Designing a nanobody against an Imm6 family immunity protein

The target is an Imm6 family immunity protein from Bacillales: MDQFNNLSVDAKVVYLLSLSESIIPNISQSAGYKIAVESLEEAWKWVKFKNIEAHNLYLYLENMDEQDIMTYTQLEDDCDKEKVWICIGNALAYIIREAYHYEKKAIFLKKLRVLMMRQLKVL

The starting nanobody, numbered sequentially like the target, is: QVQLVESGGGLVQAEGSLRLSCLVSGDTFRALGMGWYRQAPGKQREFVARIFIDDRAEYADSVRGRFTISKDNSKKTLYLQMGSLQPEDTAVYYCRLFAFPPYWGQGTQVTVSS

All structures and binding outcomes here are computer predictions from a model of the interface, not measurements.

The first step is F100->D in the nanobody's CDR3, and computed binding falls steeply. F100 lies against L61, I69, M70, T73, I86 and G89 of the target, a largely nonpolar patch. With aspartate the binder cannot be placed reliably, probably because burying a charge there is costly. The starting design remains the parent sequence.

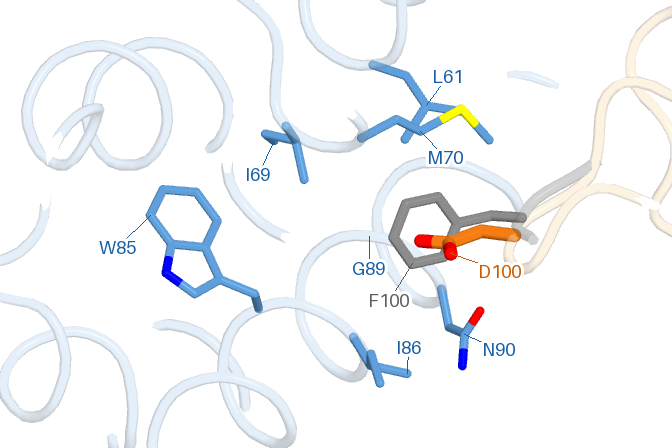
F100->D, with the old side chain gray, the new one orange, and target residues including L61, M70 and I86 blue. Throughout, dashed lines are the polar contacts of just the one model drawn; only those that persist from model to model count as bonds in the text.

Next door, A99->W gives a predicted loss. Alanine only grazes the target's M70, and tryptophan adds just a glancing contact with its R97. Meanwhile, binder F29 stops packing against R97 and binder F100 leaves target L61, so the bulky ring may disturb the surrounding fit.

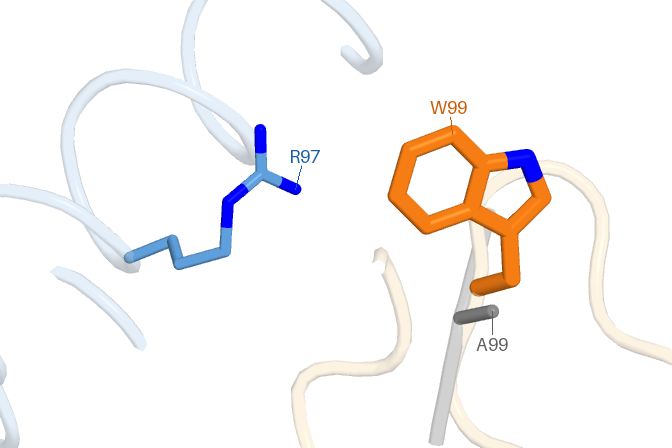
A99->W, shown with the target's R97.

F100->L is computed to be unfavorable. Leucine keeps the contacts with target L61, M70 and G89 but loses I69, T73 and I86. Being hydrophobic seems insufficient when the side chain covers less of the patch.

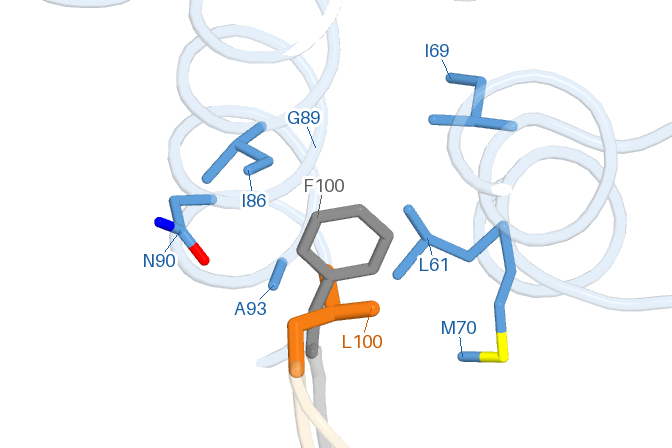
F100->L among target residues including L61, M70 and G89.

Combining R56->D in CDR2 with F100->R brings a large predicted loss. In the parent sequence R56 rests on the target's H55 and F100 covers the nonpolar patch, whereas the variant has no dependable bound structure. A charge in that patch is again suspect, but the two effects cannot be separated.

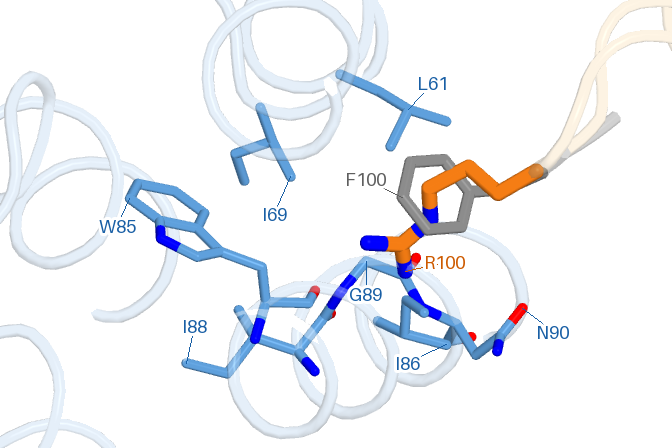
F100->R laid onto the parent's pose, near target L61, I69 and I86.

With D54->F and R56->M, both in CDR2, computed binding goes down. F54 keeps the aspartate's contact with target Y100, adds H101 and K104, and removes a negative charge near the target's E103. M56, however, gives up target H55 and only brushes Y100. That loss may outweigh the new packing, though neither mutation is tested alone.

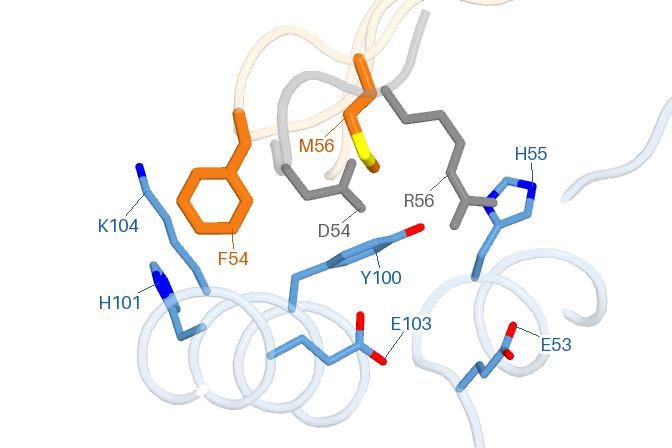
D54->F and R56->M, with target residues including H55, Y100, H101 and K104.

In CDR1, L32->T lowers computed binding. Leucine nestles among the target's Y58, A93, I96 and R97. Threonine keeps Y58 and I96 and picks up Y100, but misses A93 and R97. A shorter, more polar residue probably fills this site less well, and contacts gained elsewhere do not compensate.

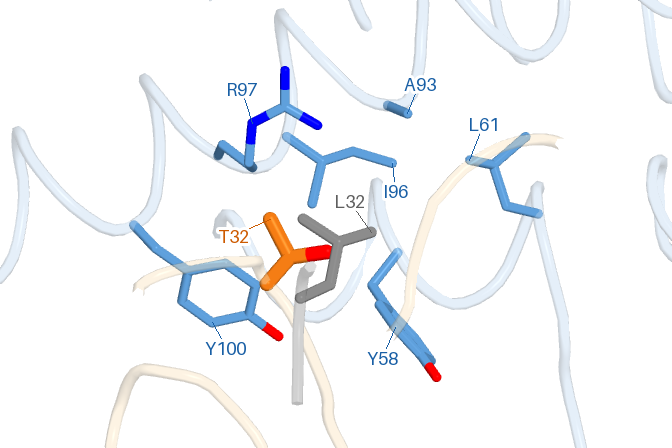
L32->T beside target Y58, A93, I96 and R97.

R30->N, also in CDR1, leaves computed binding about level. A marginal contact with target N90 becomes a hydrogen bond, while binder F29 and F100 lose packing against target R97 and L61, respectively. These changes may cancel, and the mutation is not kept.

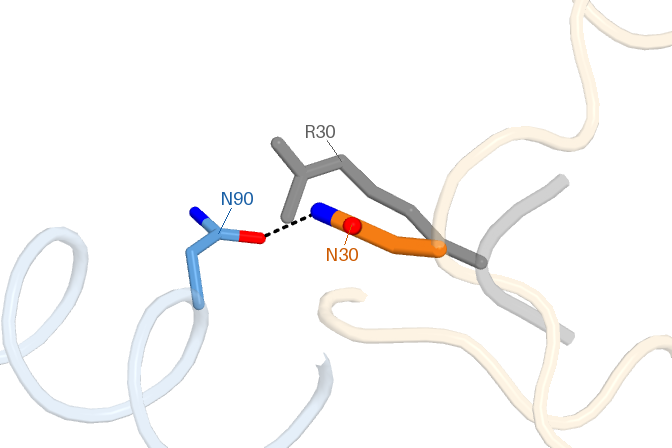
R30->N and the target's N90.

The CDR2 mutation F52->R is a predicted loss. Phenylalanine lies against both H55 and Y58 of the target, and arginine retains only H55. New polar contacts appear elsewhere, so the result suggests that packing among these rings is hard to replace.

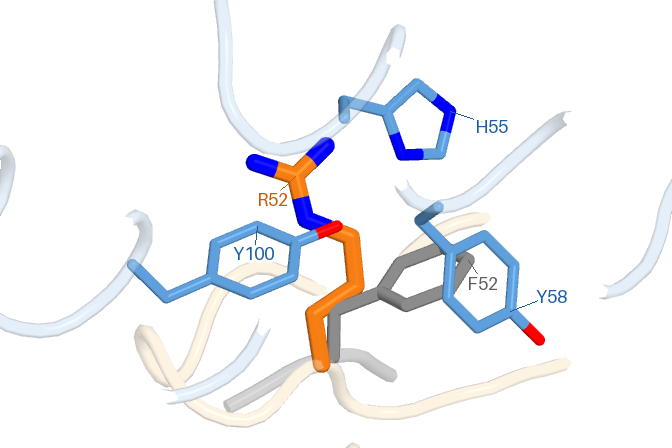
F52->R with target H55, Y58 and Y100.

Together, F52->Y and F100->Y are computed to be unfavorable. Y52 still meets target H55 and Y58, and the binder's Y100 covers much the same patch as before, with a hydrogen bond to target T73. The contacts offer no clear explanation, although partly burying either hydroxyl could carry a cost.

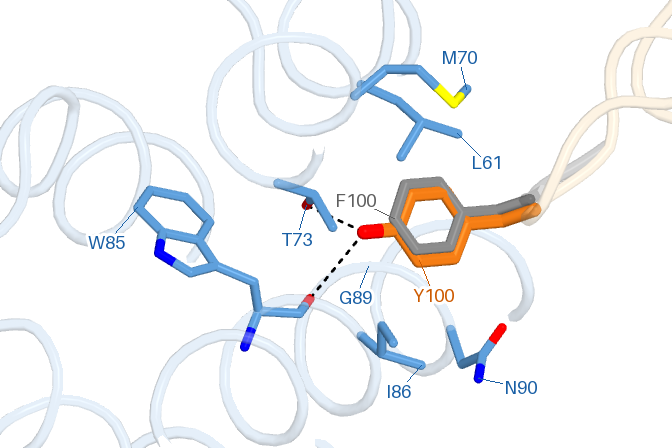
F100->Y near target M70, T73, I86 and N90.

After R56->T with F100->Q, computed binding drops sharply. The parent's contacts with target H55 and the nonpolar patch give way to an uncertain docking. Polar glutamine plausibly suits that patch badly, but the change at position 56 may contribute.

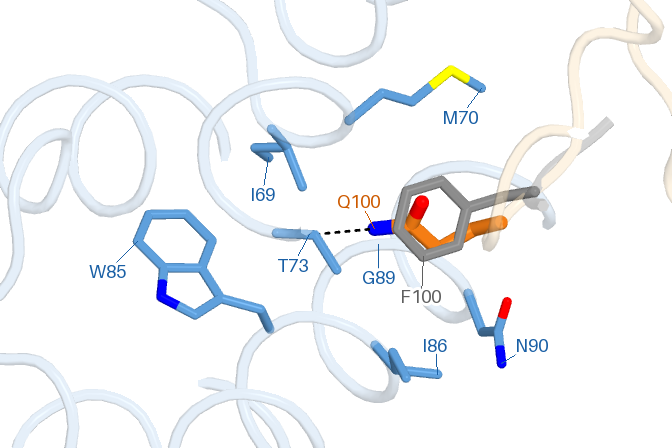
F100->Q amid target I69, M70, T73 and I86.

P102->I in CDR3 produces a large predicted loss. Proline sits against the target's M70, and with isoleucine no trustworthy complex emerges. Since both are nonpolar, proline's restraint on the loop backbone may be what matters.

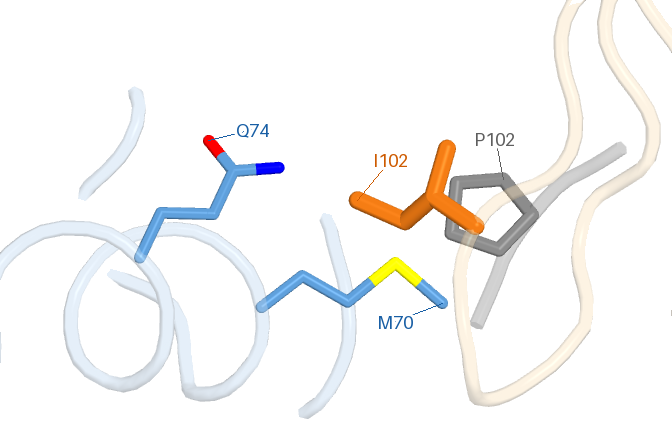
P102->I alongside target M70 and Q74.

F29->Y in CDR1 makes little difference to computed binding. Tyrosine preserves the packing and backbone hydrogen bond with target R97 and adds a further hydrogen bond to it. Such a bond may merely replace one to water. The parent sequence stays unchanged.

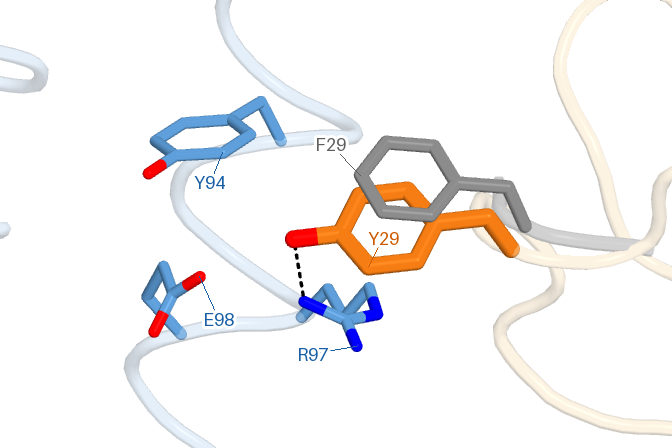
F29->Y with target Y94, R97 and E98.

With R30->E, computed binding goes up. Arginine scarcely reaches the target's N90, whereas glutamate hydrogen bonds to its H101, and a negative charge may sit more comfortably near its R97. Elsewhere, binder R50 gains a salt bridge to target E62, and binder F98 settles against target Y58. E30 joins the parent sequence.

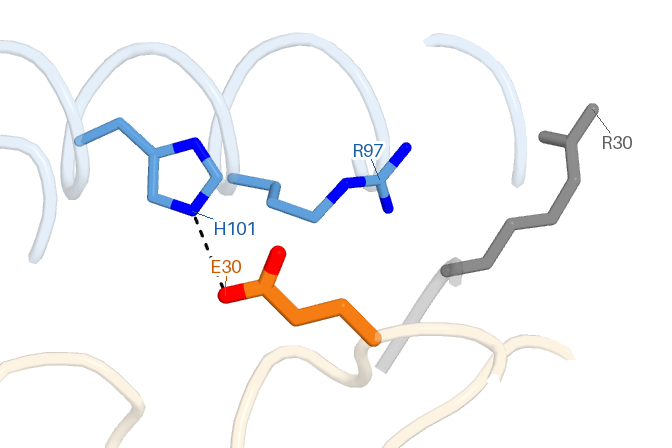
R30->E with target R97 and H101, the old binder laid onto the new pose.

Pairing E30->Y with A99->G results in a predicted loss. Tyrosine forfeits the bond to target H101 and only skims R97, while glycine, like alanine, hardly meets target M70. The binder's R50 salt bridge disappears, as does its F100 contact with target I69. The lost polar bonds or a looser CDR3 could be responsible.

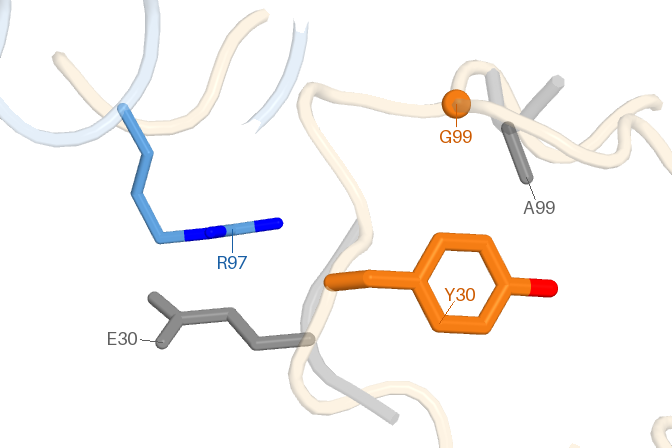
E30->Y and A99->G with target R97, the old binder laid onto the new pose.

E58->T in CDR2 is computed to be strongly unfavorable. Glutamate hydrogen bonds to the target's H55, but the shorter threonine makes no lasting contact, and binder R56 also loses its packing on H55. E58 may therefore help organize this edge of the interface.

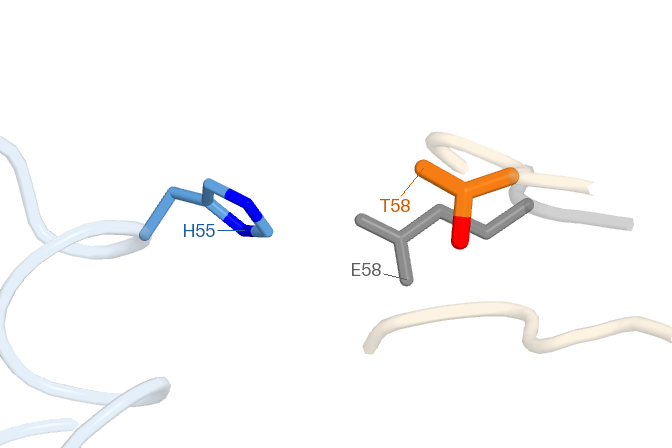
E58->T and the target's H55.

R50->H, in the same loop, sends computed binding far down. The salt bridge to target E62 is exchanged for packing on target Y58. Histidine is shorter and mostly uncharged, which probably makes it a poor partner for the acidic site.

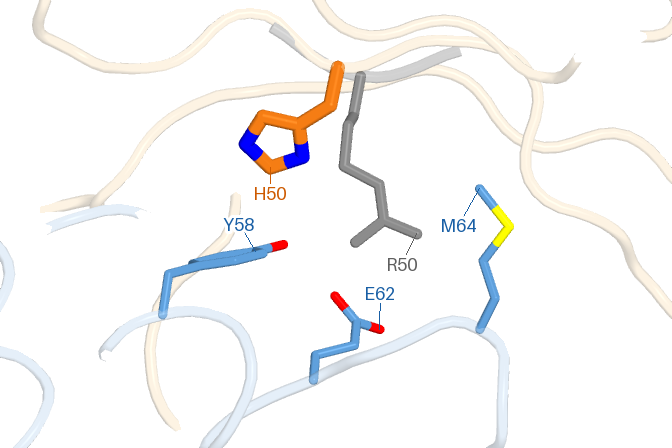
R50->H near target Y58, E62 and M64.

The CDR1 mutation G33->V yields a predicted gain. Glycine has no steady contact, while valine presses against the target's Y58, presumably filling empty space. The binder's R50 salt bridge is lost here too, so that bridge alone may not explain the previous step. V33 is carried forward.

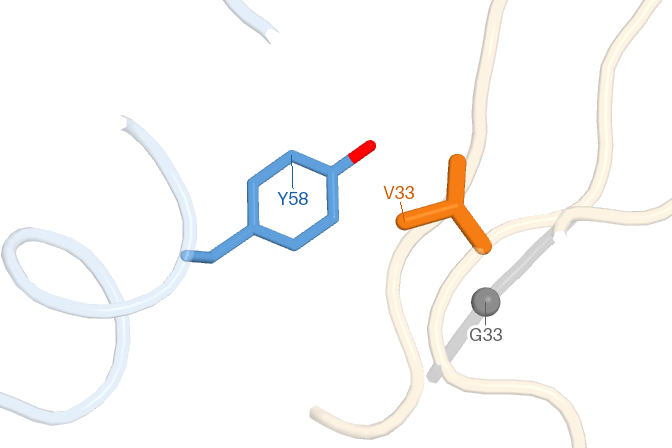
G33->V beside the target's Y58.

F29->Y together with F98->V in CDR3 is computed to be favorable, and both are kept. In this background neither residue at position 29 holds a steady contact. F98 lies against target Y58, L61, E62 and M70, whereas valine leaves L61 and only grazes the others. Yet binder R50 regains its salt bridge, and binder F100 gains packing on target I86 and a backbone hydrogen bond to N90. A smaller residue may let its neighbors settle, but F98->V is never tested alone, and the earlier neutral result for F29->Y comes from a different parent.

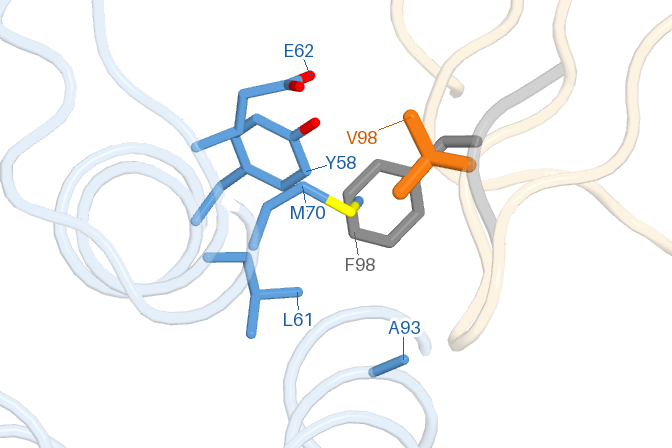
F98->V among target Y58, L61, E62 and M70.

The best design overall carries F29->Y, R30->E, G33->V and F98->V, with a confidently modelled interface and a large predicted gain over the start: QVQLVESGGGLVQAEGSLRLSCLVSGDTYEALVMGWYRQAPGKQREFVARIFIDDRAEYADSVRGRFTISKDNSKKTLYLQMGSLQPEDTAVYYCRLVAFPPYWGQGTQVTVSS

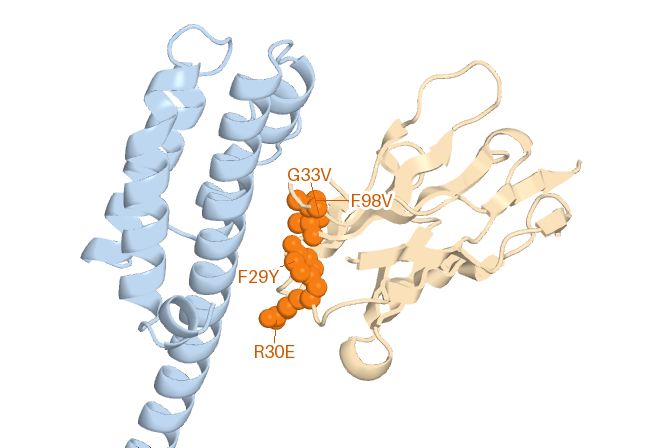
The whole final complex, with the target pale blue, the binder pale orange, and side chains that differ from the start as orange spheres.

Against this target, the predictions favor a closely fitted nonpolar core. Binder position 100 does best with phenylalanine, on the target patch around L61, I69, M70 and I86, with proline at 102 beside M70. The binder's L32, V33 and F52 supply aliphatic and aromatic packing around target Y58. Polar partners complete the interface: glutamate at binder position 30 for a salt bridge to target R97 and a hydrogen bond to H101, and arginines at 50 and 96 for target E62, though 96 is never varied. Binder R56 and E58 are worth keeping near target H55, even though the E58 hydrogen bond is not among the final contacts.

The predictions disfavor charged or smaller residues at binder position 100, threonine at 32 or 58, arginine at 52, histidine at 50, tryptophan at 99 and isoleucine at 102. They also caution against adding contacts for their own sake, since an extra hydrogen bond can leave computed binding unchanged, and the best design makes do with a lightly touching valine at 98.